Target, an SCP2 domain-containing protein from Gammaproteobacteria: MDITLLLNTWQEALKDRFRSGFLPIEDTIFQFQFEAQAEAPLFLTANQQAFALFPGTHQVPTLTLFVSDHATALRLLTGEEDGMTAFMAGSYRADGNIILSQLLLYVFQQPALLQTQEVID

Starting design, a 94-residue minibinder: MKKYRMEITILVKDEDFLEVAYKASKFLRDVIDRFEGKIGIAVKIEQVGKGEKEVHLIFYSDDKSVLEKIKDLFKEYFKNFKGAIKKTVKISPN

Here is the predicted structure of the unmutated complex.
């Protein structure tokens, strides 16, 4: 797949999901590496203001996620696939900090659907 | 930048680490959903010796009462977890 088209696809999928209210002021850099041979690496930067997508490999990422393919990574980011479930199933690995990887996936995920039933009551 | 810092530290054996990671992830999601905009979060994991990990969940806020509420929530999420060798919570000026 053309990398420009891929990055545009991710941008459109993520732009309305971005939640920055728990991020630090400095950039957090989420590096994605893929097991599928044809799937080029990309990284995402995020801070309290915005996120951005880039092709390739950052020199000093905050965290590297090793995922089966681009589609799986996008499902993880959007919450279509649960991060801990995918980790236990072997669909992705995080370099060093699995808890931080879960936190960073939540940047693009909506609040839990039933939070008002459980928290307020 | 934020006035207060809370550090939660959980010492566990490697064999119990995935259970801690699962519980911590659910706890952090709940914290984010409740307190987004009022907190900063940092996470560190350190290998301690051979076979133990120390998990650090760090929270920053200008509102100390928010940190107290997060502490209470942590206690609920971990109340039945028996694998922690040590759990500590410290709130201090940042």
């Amino acid at each position: 797949m053309d990398i420009t088209l891929l990055l545009n696809t991710w941008q459109e999928a993520l732009k309305d999901r971005f939640r920055s209210g728990f991020l630090p002021i400095e950039d957090t850099i989420f590096q994605f590496q893929f097991e599928a041979q044809a799937e080029a690496p990309l990284f995402l930067t995020a801070n309290q203001q915005a996120f951005a997508l880039f092709p390739g490999t950052h020199q000093v990422p905050t965290l590297t996620l090793f995922v089966s393919d681009h589609a799986t990574a996008l499902r993880l980011l959007t919450g279509e696939e649960d991060g801990m479930t995918a980790f236990m199933a072997g669909s992705y690995r995080a370099d060093g900090n699995i808890i931080l990887s879960q936190l960073l996936l939540y940047v693009f995920q909506q609040p839990a659907l039933l939070q008002t039933q459980e928290v307020i009551d | 930048m934020k006035k207060y810092r809370m550090e939660i530290t959980i010492l566990v054996k490697d064999e119990d680490f995935l259970e801690v990671a699962y519980k911590a992830s659910k706890f952090l999601r709940d914290v984010i959903d409740r307190f987004e905009g009022k907190i900063g979060i940092a996470v560190k994991i350190e290998q301690v010796g051979k076979g133990e990990k120390e998990v650090h969940l760090i929270f920053y806020s200008d509102d100390k009462s928010v940190l107290e509420k997060i502490k209470d929530l942590f206690k609920e999420y971990f109340k039945n977890f028996k694998g922690a060798i040590k759990k500590t919570v410290k709130i201090s000026p940042n």

The site comprised a largely hydrophobic helical surface of the target (F22, M84, F87, I98, I99, L103 and Y106) and nearby loops, including R19 and the stretch from L23 to E26. The binder approached it mainly with its first helix and second strand. All structures and binding effects described here were predicted by computation, and none was measured. Each variant was compared with the template, the best design up to that point, which was initially the starting design.

Variant 1 changed Y to F at position 22 and D to N at position 33, and predicted affinity was essentially unchanged. In the first helix, binder F22 extended the tyrosine's contact with target M84 to F87 and M88. Binder N33 hydrogen-bonded to target R19 and Y106, but gave up the aspartate's salt bridge to R19 and its contacts with P111 and A112. Gains and losses may have cancelled, and the template was retained.

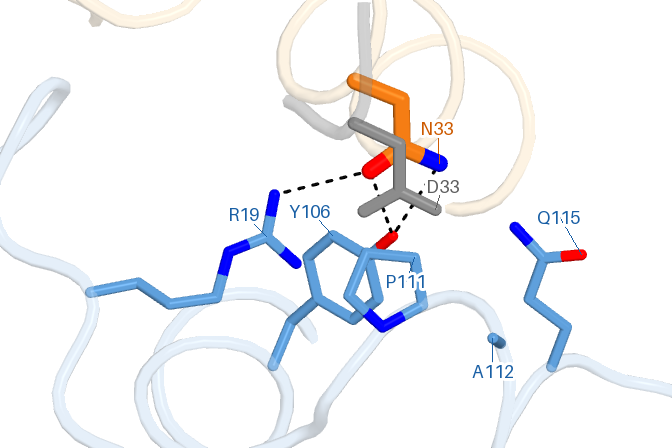
D to N at binder position 33, with the old side chain in gray, the new one in orange, and target R19, Y106, P111, A112 and Q115 in blue. These views use one predicted model apiece and draw its polar contacts as dashes; the description keeps to bonds found in a majority of the models.

Variant 2, with A to L at position 21 and D to E at position 30, had lower predicted affinity and was discarded. The alanine had rested on target I99, whereas the leucine also reached M84, F87 and I98. Position 30, in the same helix, made no persistent contact in either form. The broader packing did not explain the decline, although a bulky residue may have been hard to accommodate there.

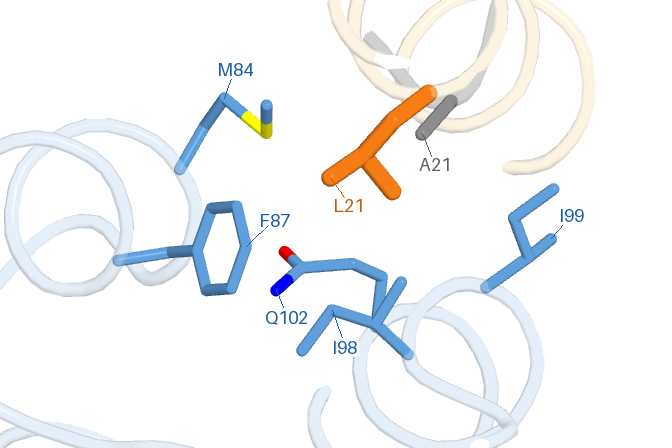
A to L at position 21, with target M84, F87, I98, I99 and Q102.

Variant 3 combined E to Q at position 36 with L to I at position 57, leaving predicted affinity similar and the template in place. The loop glutamate had formed a salt bridge with target R19 and contacted G21 and F22, while the glutamine only grazed R19. Position 57, in the third strand, lost a marginal contact with target I99. New packing and a backbone hydrogen bond between binder I41 and target F22 may have compensated.

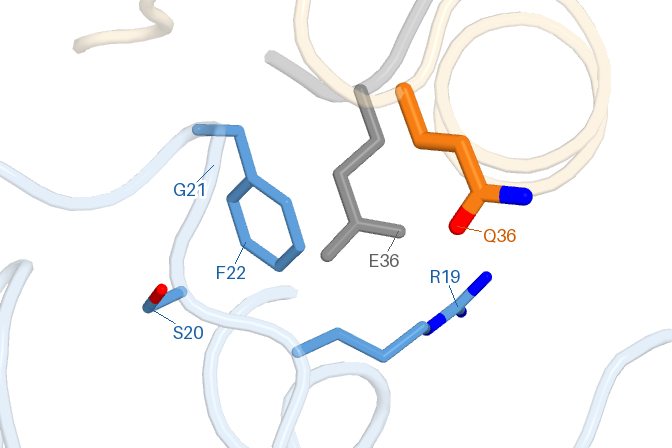
E to Q at position 36, with target R19, S20, G21 and F22.

Variant 4 introduced R to V at position 29 and I to F at position 41. Predicted affinity was much higher, and this design became the template. In the first helix, R29 had hydrogen-bonded to target Q109 and Q110 but lay close to the like charge of R19; the valine removed that charge and packed against target F22 and Y106. In the second strand, I41 had packed only against target L103. In a shifted pose, the phenylalanine also covered F22, L23 and P24, and its backbone hydrogen-bonded to that of I25. Relieved repulsion and fuller hydrophobic packing could both have contributed.

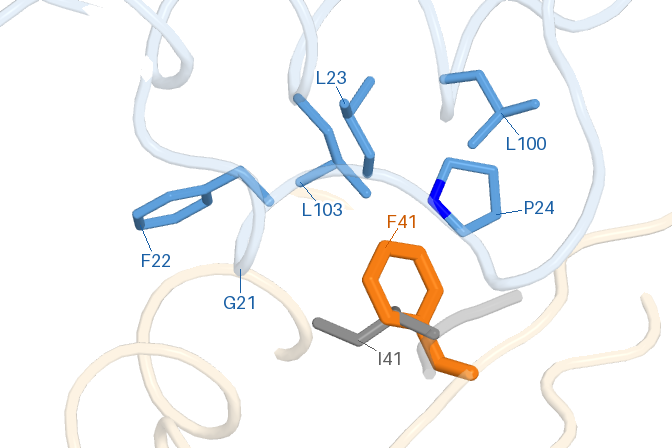
I to F at position 41, with target G21, F22, L23, P24, L100 and L103.

Variant 5 carried R to K at position 5 and F to I at position 41; predicted affinity was lower, and neither mutation was kept. The isoleucine preserved the backbone bond to target I25 and contact with L23, but lost F22, P24 and L103. Because position 5, in the first strand, stayed clear of the target, the missing aromatic ring was the likelier cause.

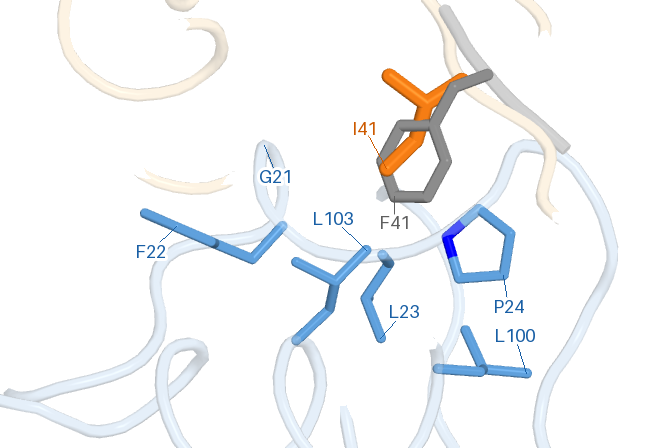
F to I at position 41, with target G21, F22, L23, P24, L100 and L103.

Variant 6, F to Q at position 17 with Y to F at position 60, had no appreciable effect on predicted affinity and was not adopted. Position 17 in the first helix still lay against target I98, and position 60 in the third strand against I25. Neither the ring at 17 nor the hydroxyl at 60 appeared essential.

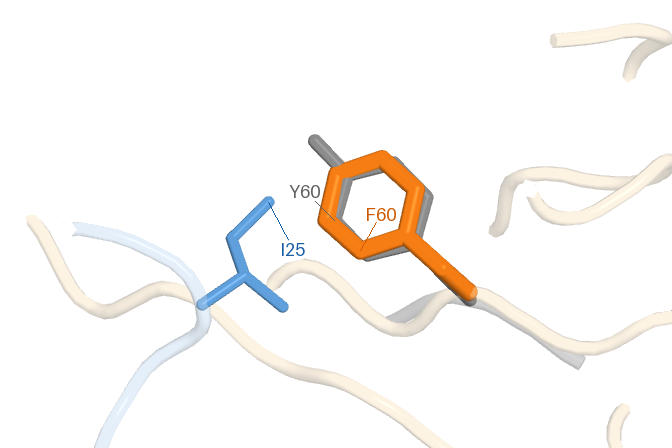
Y to F at position 60, with target I25.

Variant 7 paired L to K at position 18 with F to E at position 41 and was set aside with much lower predicted affinity. The pose shifted, and the glutamate kept only a glancing contact with target F22, losing the backbone bond to I25. The lysine, in the first helix, packed against target F87 and M88, where the leucine had only brushed F87 and I98. Both mutations put charge beside nonpolar surface, which was probably unfavorable.

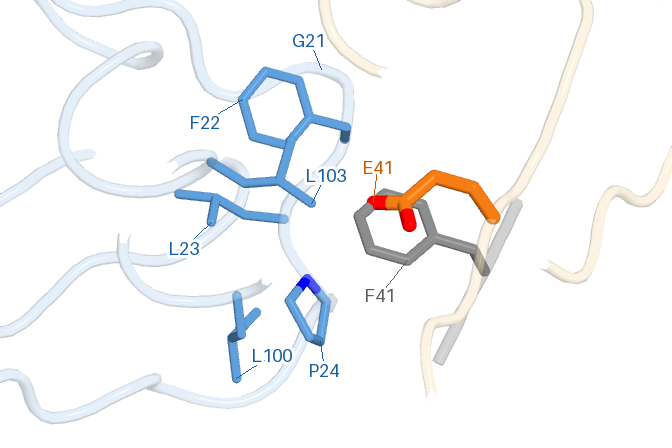
F to E at position 41, with target G21, F22, L23, P24, L100 and L103.

Variant 8 changed I to P at position 32 and F to I at position 41. Predicted affinity was far lower, so the template stood. Binder I32 had packed against target G21, F22 and L103, contacts that all disappeared with proline. In the shifted pose, binder I41 touched target F22 and L103 but not L23 or P24, and its backbone bond moved to F22. Proline lacks the amide hydrogen needed within a helix, and may have compounded the loss of the ring.

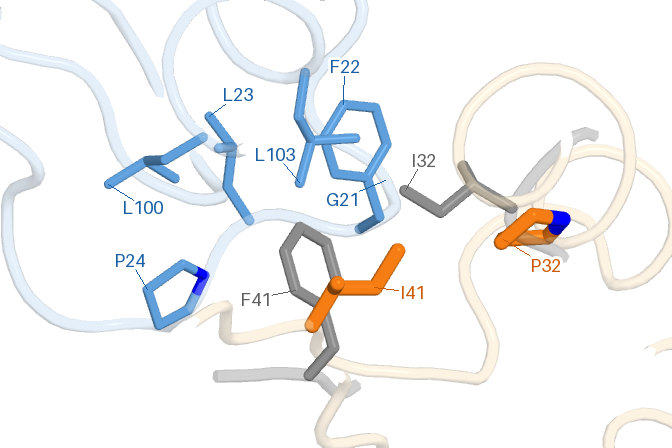
F to I at position 41 and I to P at position 32, with target G21, F22, L23, P24, L100 and L103.

In variant 9, I to M at position 32 and K to A at position 38 gave much lower predicted affinity and were not retained. Of the isoleucine's partners, methionine kept only target F22, and the alanine removed a salt bridge from the binder loop to target D121. Poorer packing by the flexible methionine, the lost charge pair, or both could have been responsible.

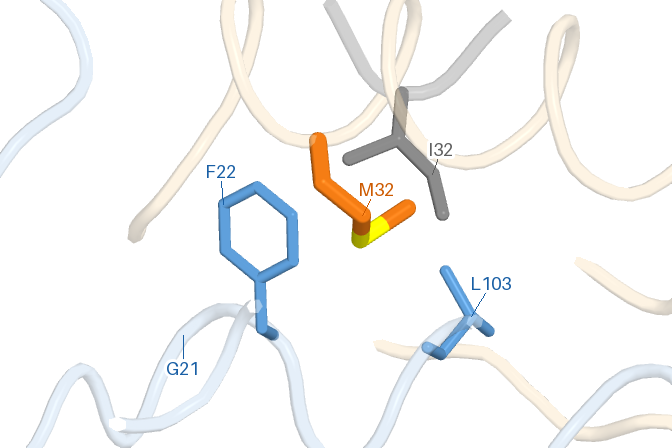
I to M at position 32, with target G21, F22 and L103.

Variant 10 contained A to V at position 21 and E to F at position 36. Its predicted affinity was also much lower, and it was dropped. The binder adopted a different pose in which neither new residue held a contact, whereas A21 had packed against target I98 and I99 and E36 had paired with R19. As in variant 2, enlarging position 21 accompanied a decline, suggesting limited room, but the second mutation prevented a firm assignment.

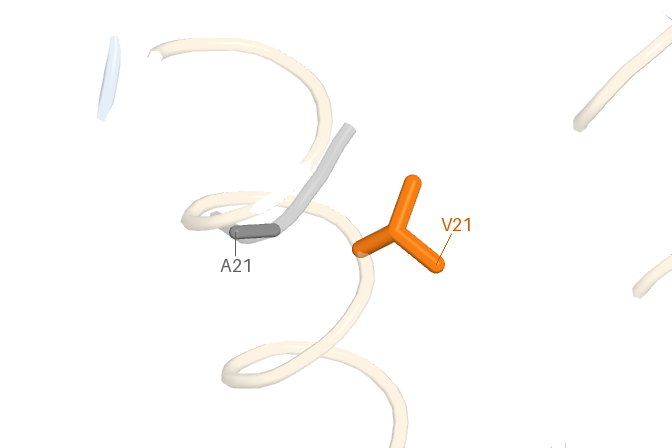
A to V at position 21, with the old binder overlaid on the new pose and no target residue near enough to be drawn.

Variant 11 combined Y to F at position 22 with A to T at position 42. With higher predicted affinity, it became the template. Binder Y22 had contacted target M84 and M88; the phenylalanine packed against M84, F87 and Q102, a mostly nonpolar setting. In the second strand, the threonine hydrogen-bonded to target E26, which the alanine had scarcely reached. The same mutation at 22 had brought no net gain in variant 1, so the new hydrogen bond may have mattered, although the partner mutation and template also differed.

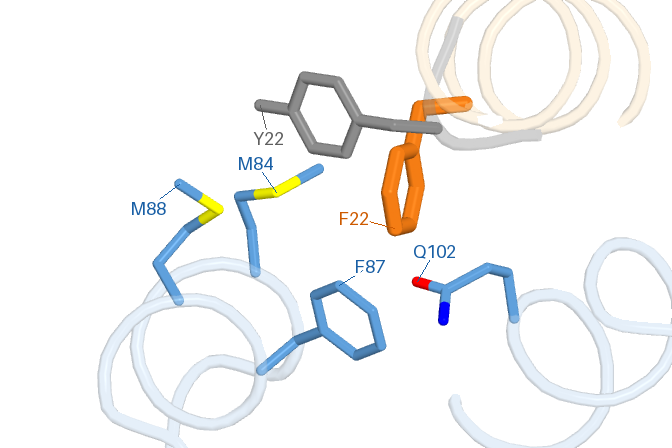
Y to F at position 22, with target M84, F87, M88 and Q102.

Variant 12, with I to V at position 32 and G to K at position 83, matched the template in predicted affinity without replacing it. Valine, branched like isoleucine, preserved the packing against target G21 and F22. Loop position 83 remained outside the interface.

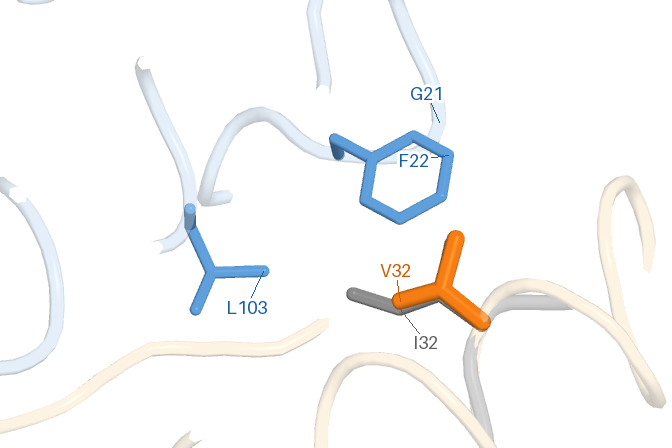
I to V at position 32, with target G21, F22 and L103.

Variant 13 repeated I to V at position 32, now with K to R at position 71. Predicted affinity again held steady, as did the template. The valine kept the same contacts, and position 71 in the second helix had none before or after, supporting valine as an adequate substitute.

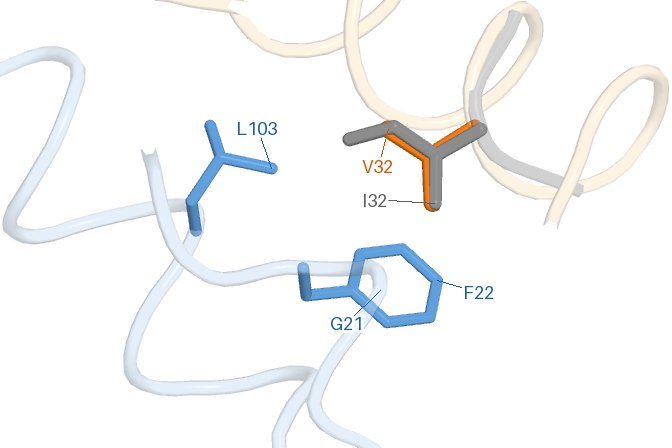
I to V at position 32, beside target G21, F22 and L103.

Variant 14 changed K to D at position 26 and L to I at position 28; predicted affinity was comparable, and neither was carried forward. Within the first helix, the charge reversal fell at a position without lasting target contact, while isoleucine took over the leucine's packing against target L103.

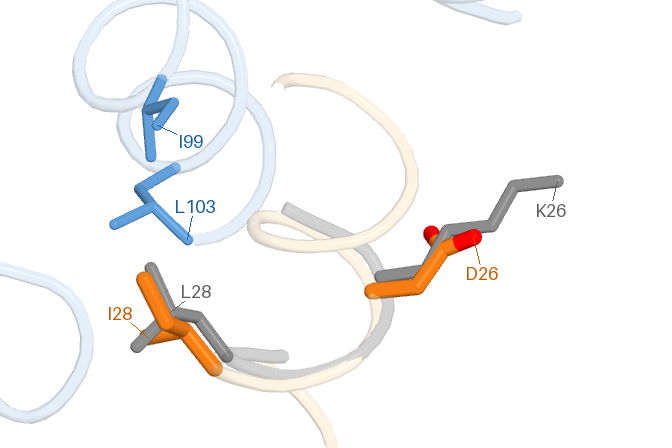
L to I at position 28 and K to D at position 26, with target I99 and L103.

In variant 15, S to L at position 25 and E to N at position 36 left predicted affinity about level, and the template was kept. The leucine, in the first helix, added target L103 to the serine's contact with Q102. The asparagine only skimmed target G21, and the salt bridges from both binder E36 and D33 to target R19 were lost. Either the added packing offset this, or those charge pairs contributed little.

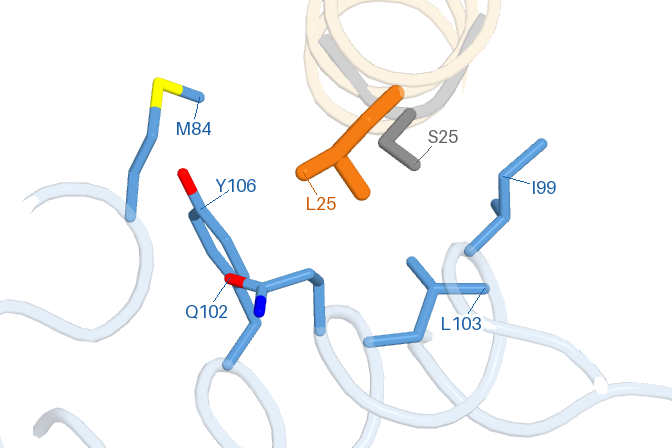
S to L at position 25, with target M84, I99, Q102, L103 and Y106.

Variant 16 joined I to V at position 32 with F to Y at position 41. Predicted affinity barely changed, and the variant was not adopted. The valine retained target F22 but not G21. The tyrosine reproduced the phenylalanine's contacts and added a hydrogen bond to the backbone of target F22, suggesting that the ring mattered more than the hydroxyl.

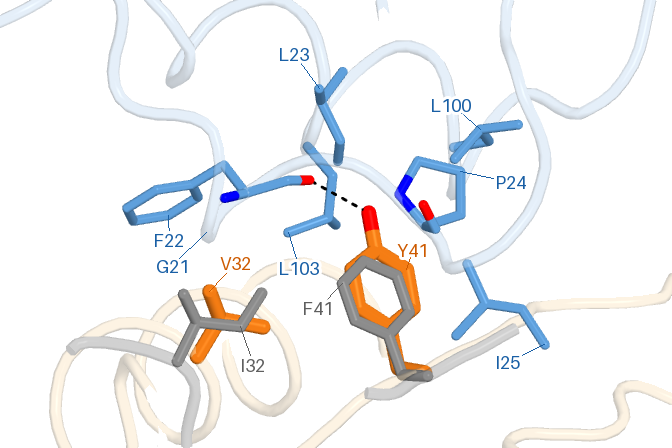
F to Y at position 41 and I to V at position 32, with target G21, F22, L23, P24, I25, L100 and L103.

Variant 17, F to Y at position 22 with F to E at position 41, showed lower predicted affinity and left the template standing. Binder Y22 kept target M84 but lost F87 and Q102. The glutamate maintained the backbone bond to target I25 but none of the ring's packing, suggesting that backbone pairing alone was insufficient.

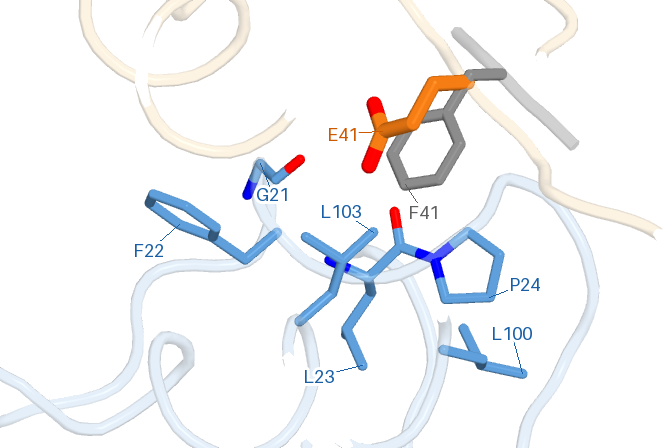
F to E at position 41, beside target G21, F22, L23, P24, L100 and L103.

The best design overall was variant 11, which carried Y to F at position 22, R to V at position 29, I to F at position 41 and A to T at position 42. Its predicted affinity was much higher than that of the starting design, and its interface was modelled with confidence.

Final design: MKKYRMEITILVKDEDFLEVAFKASKFLVDVIDRFEGKIGFTVKIEQVGKGEKEVHLIFYSDDKSVLEKIKDLFKEYFKNFKGAIKKTVKISPN

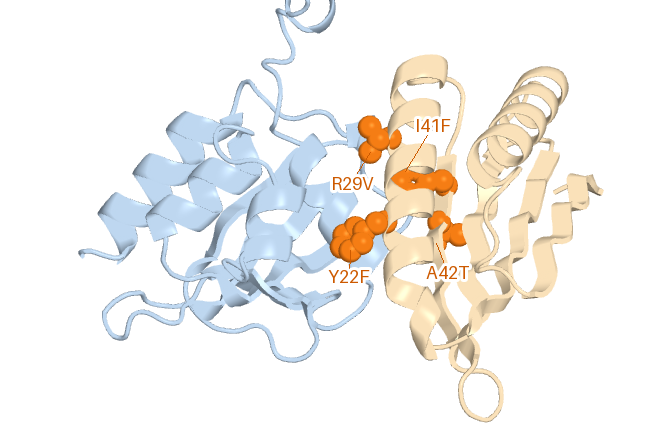
The final complex, with the target in pale blue, the binder in pale orange, and side chains that differ from the start as orange spheres.

The predictions most clearly favored an aromatic residue, F or Y, at binder position 41, covering target F22, L23, P24 and L103 while its backbone paired with I25. Along that strand, they favored T42 bonding to target E26, with V43 and I45 lying against I99. On the first helix, they favored a small residue at 21, phenylalanine at 22, L or I at 28, valine rather than arginine at 29, and I or V at 32. Binder D33 and E36 paired with target R19, although amides were tolerated at either position. Isoleucine or glutamate at 41, proline or methionine at 32, and larger residues at 21 accompanied lower predicted affinity and appeared best avoided, with the caveat that every mutation was assessed alongside another.